Interviewer: How does a binder grip a site where greasy side chains on helices and strands sit among charged groups and polar loops? That is the problem posed by this putative SnoaL-like aldol condensation-catalyzing enzyme from Bacteroidota.

The target sequence is: MDNKIFITEGFKKIFGTAEFDEAFLRQLFDTSYIQHVDGKTMGLEEFIQHMKLLKERTQSIHVDFRSVITEGEIVFSNHVVEALMKDGSSSVIQVIAEFRINNGKVYYCDELTHLISGDAASRDLGSAH

The starting binder, a nanobody, is: QVQLVETGGGLVQAGGSLRLSCAASGNISSINSMGWYRQAPGKQRELVAAILNDGRTNYADSVQGRFTISRDNAKNAVYLQMNSLTPEDTAVYFCNAVRYLGGNPLYFTEYWGQGTQVTVSS

In silico complex, binder last:
């Protein structure tokens, strides 16, 4: 399977339903998986728990892949996430991400996120830099 | 850290009312939303009502028109007025507060109360 399609089809399955599917995440992500997001790091178990909590809080998530390129086992994506949360808040987030794939599993992700629009109190403590 | 203290649960007859209170203390600047979740035996935890820091509210369909969430900013407290209760409202009710990192709701810190039991007898 083309690694570009592997990533894009995987994300559609993850976010295309409201239900949390742990077994599918373990099929897609390697046990050694490490994720970096805006200076935070998590392993596979923490990532799975985070996805469970995210699904619990989310009414809907839609992912639009604007650009996806591959070189060998590396996939870069420029994608936009539209999230409607169950508390009524909404956001549009642009994500630049690097994925690394080996033996049909993602073992690494490093992403930078940017809030395009949303209900965020963007003056909060996380932006005190 | 944020601490959430819930009060107001108990036993009530069907058709009756209860008012839940949740007081937040600690490092409470920048809380983006507060609300109530509930979990009945054998069911997944579900959102009941939420109030955003800009005052907007949202309710689960099953409680719309019967429950009202409100906030007292001076006390950093959130209230849930529950009217016309039915046995299906029986659950542990949890106060929840959420802080989004840099305004990005995909990454967050959550705070939870201990839960308060609401039991509606038929």
């Amino acid at each position: 399977m083309d690694n570009k399609i592997f990533i894009t089809e995987g994300f559609k399955k993850i976010f295309g339903t409201a239900e949390f599917d742990e077994a599918f995440l373990r099929q897609l992500f390697d046990t050694s998986y490490i994720q970096h997001v805006d200076g935070k790091t998590m392993g596979l178990e923490e990532f799975i728990q985070h996805m469970k909590l995210l699904k619990e809080r989310t009414q809907s998530i839609h992912v639009d892949f604007r650009s996806v390129i591959t070189e060998g086992e590396i996939v870069f994506s420029n994608h936009v996430v539209e999230a409607l949360m169950k508390d009524g808040s909404s956001s549009v987030i642009q994500v630049i991400a690097e994925f690394r794939i080996n033996n049909g599993k993602v073992y690494y992700c490093d992403e930078l996120t940017h809030l395009i629009s949303g209900d965020a109190a963007s003056r909060d403590l996380g932006s005190a830099h | 850290q944020v601490q959430l203290v819930e009060t107001g649960g108990g036993l009530v007859q069907a058709g009756g009312s209860l008012r839940l209170s949740c007081a937040a203390s600690g490092n409470i600047s920048s809380i983006n939303s507060m609300g109530w979740y509930r979990q009945a035996p054998g069911k997944q935890r579900e959102l009941v009502a939420a109030i955003l820091n800009d005052g907007r509210t949202n309710y689960a369909d099953s409680v719309q028109g019967r429950f009202t969430i409100s906030r007292d900013n001076a006390k950093n407290a959130v209230y849930l007025q529950m009217n016309s209760l039915t046995p299906e409202d029986t659950a542990v009710y949890f106060c929840n507060a959420v802080r989004y990192l840099g305004g990005n709701p995909l990454y967050f810190t959550e705070y939870w109360g201990q839960g308060t039991q609401v039991t509606v007898s038929s």

Designer: Every structure and binding effect here is predicted by computation rather than measured. Numbering runs sequentially along each chain, without an antibody scheme. Initially, binder CDR3 residues 104 to 108 lie against the target's helices and strands, while CDR1 and CDR2 meet the loop around target Asp87. Each mutant is compared with the parent sequence, the best design so far.

Interviewer: What's Y100G likely to do to binding?

Designer: Likely diminish it greatly. In CDR3, Tyr100 hydrogen-bonds to target Arg57 and Asp87. Glycine makes no lasting contact and may also loosen the loop.

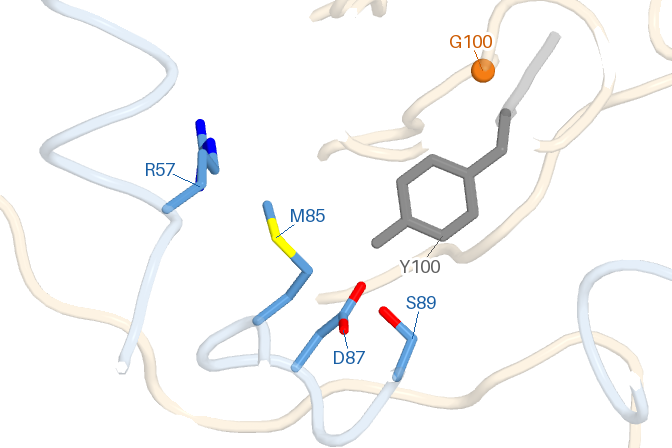
Y100G, with the old side chain gray, the new residue orange, and target Arg57, Met85, Asp87 and Ser89 blue. Only one of the repeated predictions is pictured each time, with dashes for its possible hydrogen bonds; the text counts only contacts that most of the models share.

Interviewer: Does E110D make the nanobody bind better?

Designer: No, predicted binding stays about the same. CDR3's Glu110 grazes target Leu53 and Arg57. The shorter aspartate forms a salt bridge with that arginine, but binder Tyr107 loses contact with target His50, perhaps offsetting it.

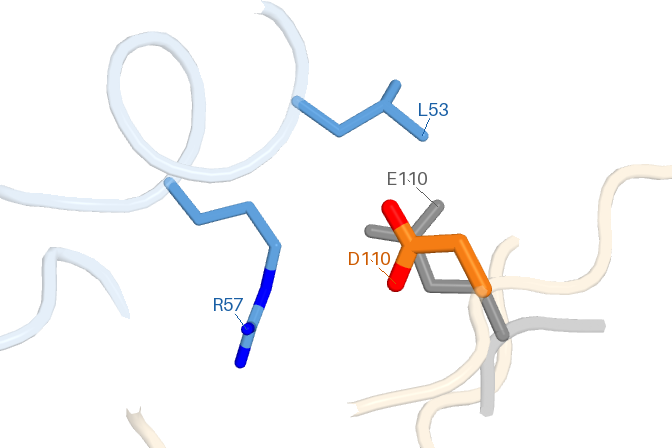
E110D beside target Leu53 and Arg57.

Interviewer: Does L101Y help or hurt?

Designer: Neither, in the prediction. Both side chains rest against target Lys40 from CDR3. Some contacts appear elsewhere, while binder Asn104 loses its hydrogen bond to target Thr113.

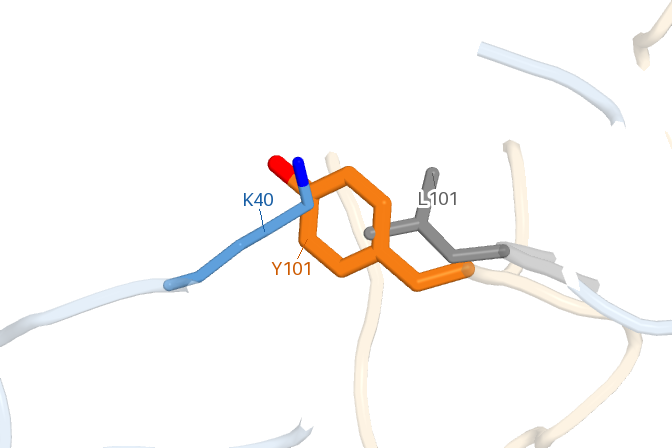
L101Y beside target Lys40.

Interviewer: Is E110N likely to be harmful?

Designer: No, likely neutral. Like glutamate, asparagine only brushes target Leu53 and Arg57, so the negative charge seems dispensable here.

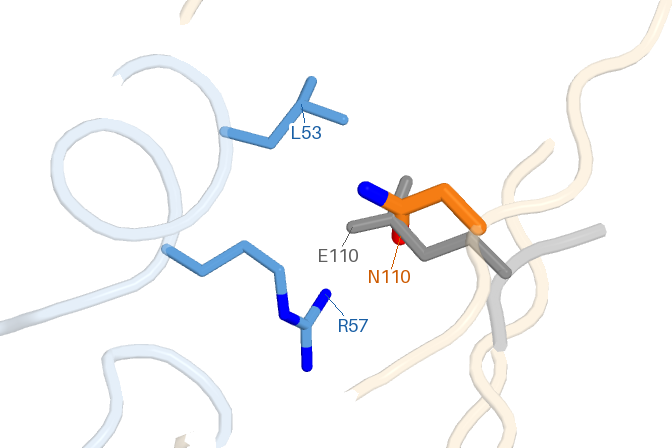
E110N near target Leu53 and Arg57.

Interviewer: Is binding lower or higher after R56S?

Designer: Neither; it is computed to be essentially the same. Serine gives up the salt bridge from CDR2's Arg56 to target Asp119, apparently at little cost to this parent sequence.

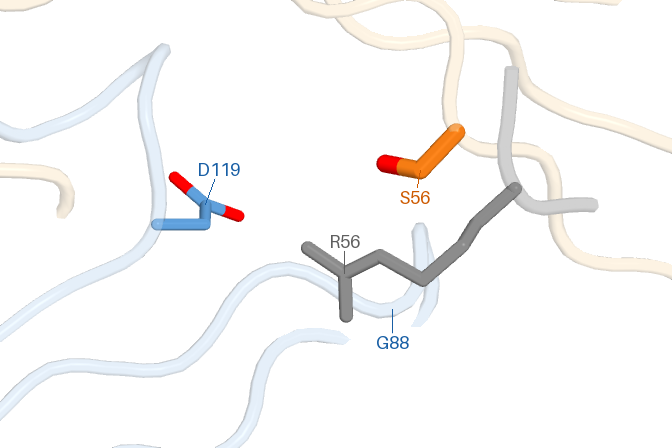
R56S with target Gly88 and Asp119.

Interviewer: What's L106Q+E110D likely to do?

Designer: Likely enhance binding, and this mutant becomes the parent sequence. CDR3's Leu106 lies against target Leu54, Val81 and Ile93. Glutamine keeps some packing and adds hydrogen bonds to target Ser91 and the Val81 backbone, while binder Asp110 just grazes target Leu53. Since E110D alone is neutral, glutamine probably drives the gain by satisfying polar groups on the strands.

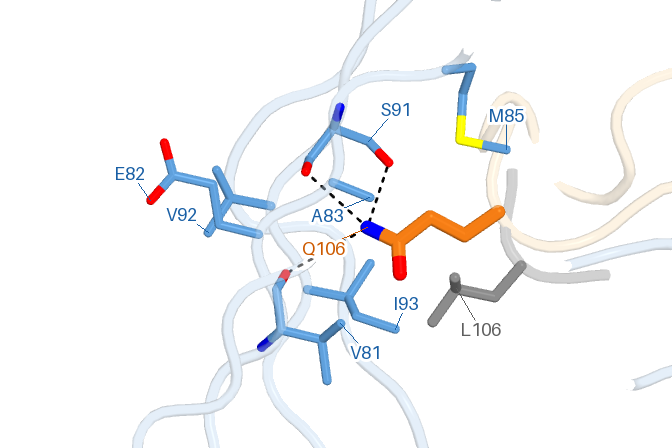
L106Q among target Val81, Ala83, Ser91 and Ile93.

Interviewer: Does R56Q improve binding?

Designer: No, it is predicted to bind worse. The salt bridge to target Asp119 goes again, now along with contacts from binder Asn32, Leu52 and Asn53 to target Ala121. Given the neutral serine earlier, arginine may matter more once that target loop is more fully engaged.

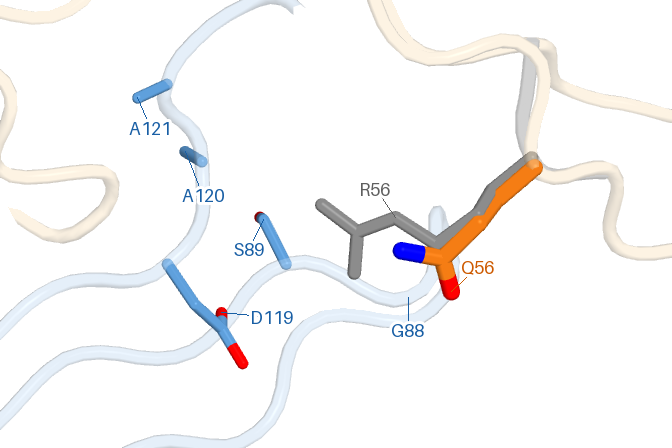
R56Q near target Gly88, Asp119 and Ala121.

Interviewer: Does P105T help or hurt?

Designer: It helps in the model, and is carried forward. CDR3's Pro105 touches target Ser89 and Ser91. Threonine also reaches target Met85 and Ser90, and hydrogen-bonds to Ser91 through both backbone and side chain. Proline has neither a backbone NH nor a hydroxyl, which may explain why threonine suits this serine-rich strand.

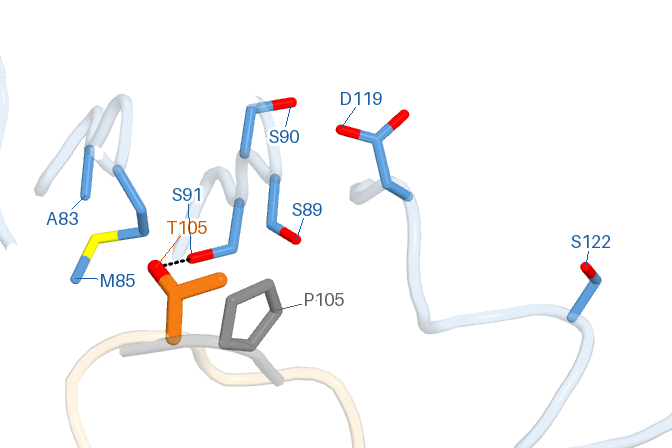
P105T against target Met85, Ser89, Ser90 and Ser91.

Interviewer: Is F108W likely to be harmful?

Designer: No, likely beneficial, and it joins the parent sequence. Both rings at this CDR3 position contact target His50, Leu53, Leu54 and Arg57. The larger indole plausibly covers that helical face more completely.

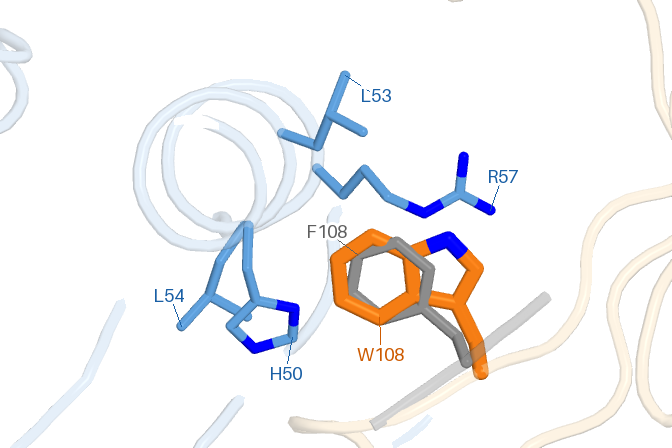
F108W against target His50, Leu53, Leu54 and Arg57.

Interviewer: Is binding lower or higher after L52A+Y100V+W108F?

Designer: Far lower, by prediction, with no reliable placement of the binder. In the parent sequence, CDR2's Leu52 touches target Asp87 and Gly88, binder Tyr100 bonds to that aspartate, and binder Trp108 covers the helix. All three shrink together, so the blame cannot be divided.

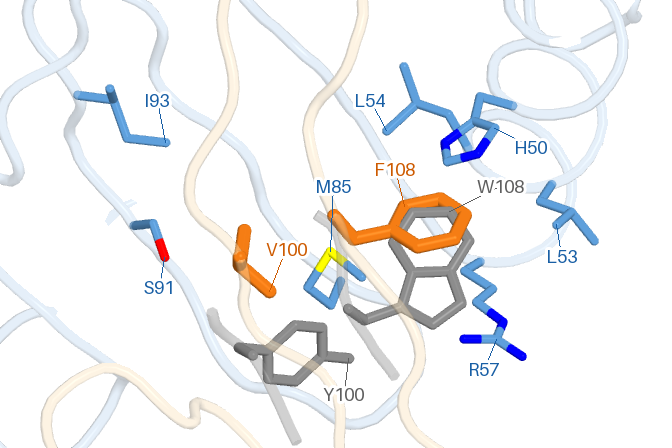
W108F and Y100V with target His50, Leu54, Arg57, Met85 and Ile93.

Interviewer: What's N32L+Y100D+W108Q likely to do?

Designer: Likely diminish binding sharply, and the modelled arrangement is too uncertain to read. CDR1's Asn32, which touches target Ala120, is replaced along with two aromatic rings. Aspartate might repel target Asp87, but no substitution is isolated here.

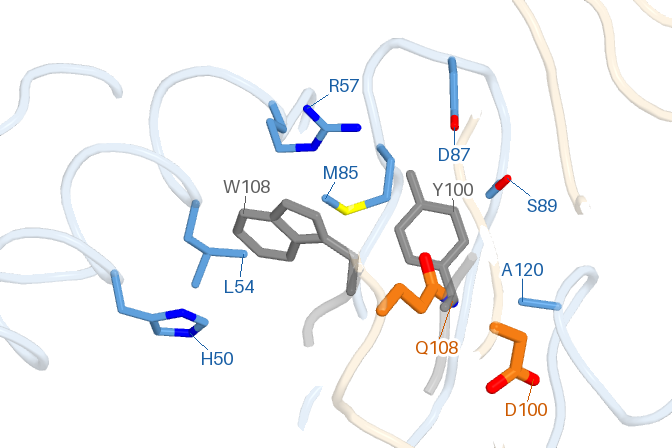
Y100D and W108Q, overlaid on the earlier pose, with target His50, Arg57, Asp87 and Ala120.

Interviewer: Does M34L make it bind better?

Designer: No, expected binding is about the same. Neither residue at this CDR1 position keeps in contact with the target, and methionine stays.

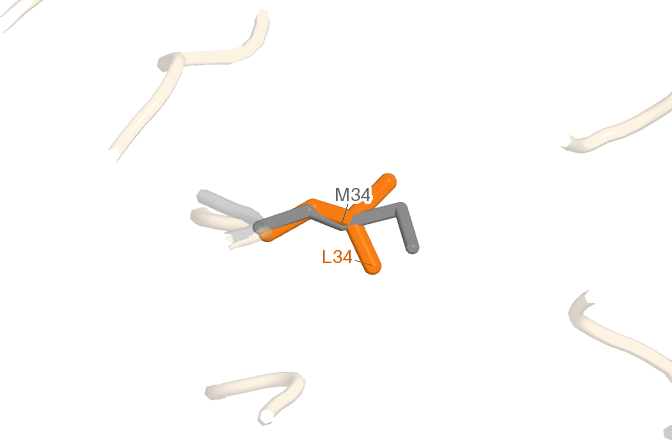
M34L, with no target residue close enough to draw.

Interviewer: Does Y100N help or hurt?

Designer: It hurts predicted binding badly. Binder Tyr100 hydrogen-bonds to target Asp87 and lies against Ser89 and Ala120, whereas asparagine merely skims target Arg57 and Ser89. Binder Gln106 and Tyr107 also lose contacts with target His50. Polarity alone apparently cannot replace the ring's reach and bulk.

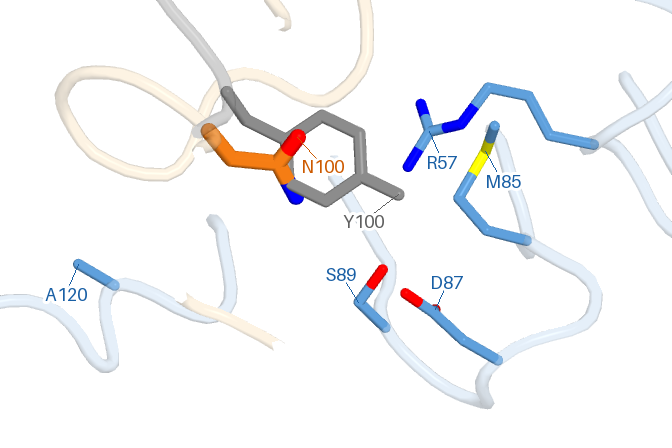
Y100N among target Arg57, Asp87, Ser89 and Ala120.

Interviewer: Is M34L+L101I+G102N likely to be harmful?

Designer: No, likely beneficial, and all three enter the parent sequence. Before and after, binder positions 34 and 101 make no lasting contact, and CDR3 position 102 only grazes target Leu115. Binder Asn32 gains a hydrogen bond to the target's Ala120 backbone, but the substituted residues' own contacts don't explain the gain.

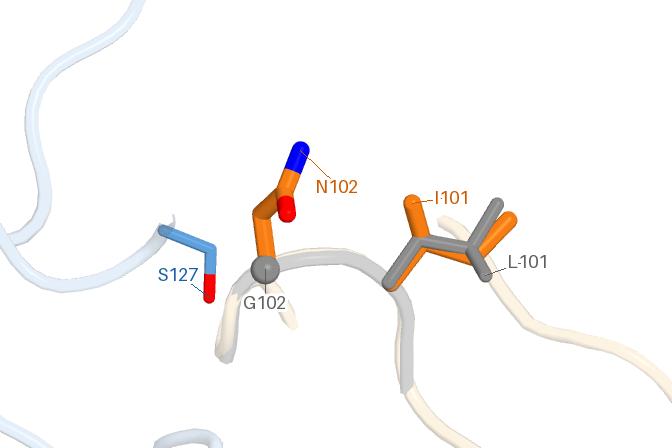
G102N and L101I with target Ser127.

Interviewer: Is binding lower or higher after A50L?

Designer: Much lower, as modelled. CDR2's Ala50 sits against target Asp87. Leucine meets target Lys86 instead, and binder Leu47 and Asn58 lose their packing on the aspartate. The extra bulk probably disrupts a close fit.

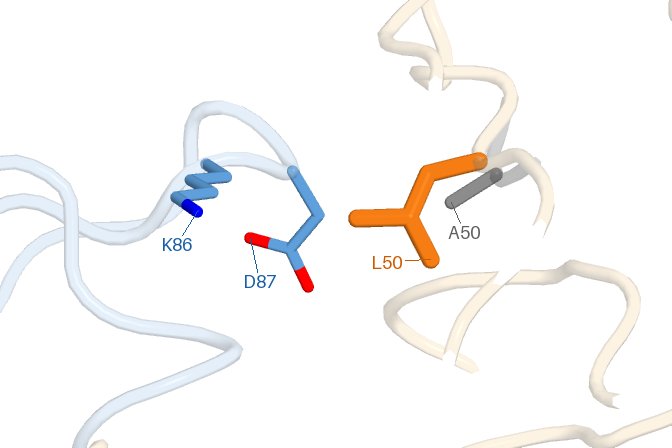
A50L beside target Lys86 and Asp87, with the old binder overlaid on the new pose.

Interviewer: What's W108V+D110Y likely to do?

Designer: Likely diminish binding greatly. Of the tryptophan's helix contacts, valine keeps only target Arg57, while tyrosine trades the salt bridge to that arginine for packing. The binder shifts, its Tyr100 loses the bond to target Asp87, and its Asp54 approaches the like-charged target Asp119. Either substitution could be responsible.

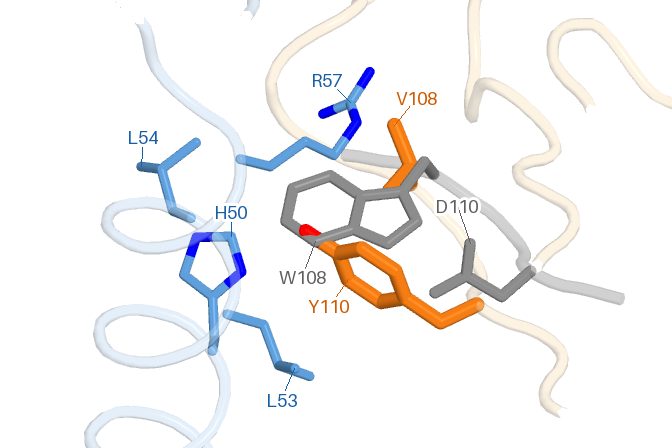
W108V+D110Y against target His50, Leu53, Leu54 and Arg57.

Interviewer: Does T105F+Q106V improve binding?

Designer: No, it is predicted to bind far worse, without a trustworthy pose. Phenylalanine lacks the hydroxyl that bonds to target Ser91, and valine may fall short of glutamine's contacts with target Leu54 and Val81. Their separate effects are unknown.

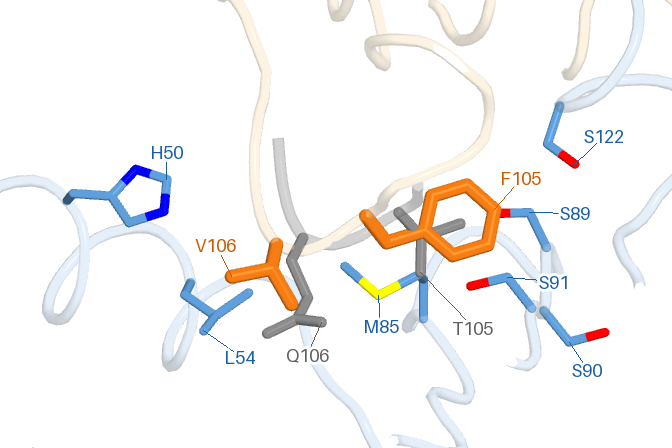
T105F+Q106V with target His50, Leu54, Met85 and Ser91.

Interviewer: Which design comes out best overall?

Designer: The one carrying M34L+L101I+G102N+P105T+L106Q+F108W+E110D, predicted to bind far better than the start, with a confidently modelled interface.

Its sequence is: QVQLVETGGGLVQAGGSLRLSCAASGNISSINSLGWYRQAPGKQRELVAAILNDGRTNYADSVQGRFTISRDNAKNAVYLQMNSLTPEDTAVYFCNAVRYINGNTQYWTDYWGQGTQVTVSS

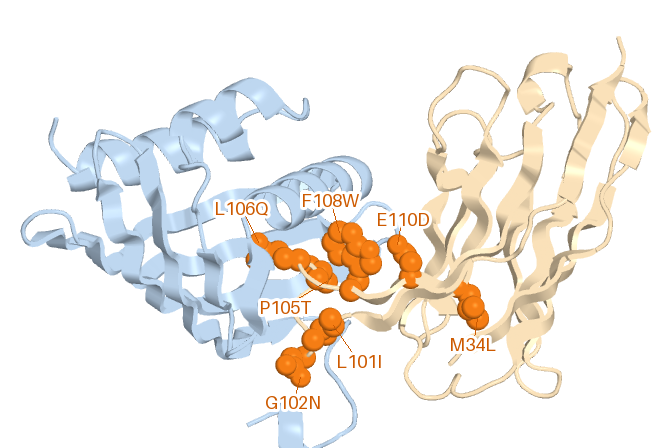
The final complex, with the target pale blue, the binder pale orange and the changed side chains as orange spheres.

Interviewer: So what does this target want from a binder?

Designer: The predictions favor a CDR3 combining aromatic bulk with well-placed polar groups. That means tyrosine at 100 reaching target Asp87, threonine at 105 bonding to target Ser91, glutamine at 106 between helix and strand, and tryptophan at 108 covering the helix. In CDR2, they favor a small Ala50 beside target Asp87 and, in the improved interface, Arg56 paired with target Asp119. Binder positions 34, 101 and 110 tolerate some variation. Avoid shrinking binder Tyr100 or crowding position 50, and be wary of combinations that remove the ring at 108 or make both 105 and 106 hydrophobic.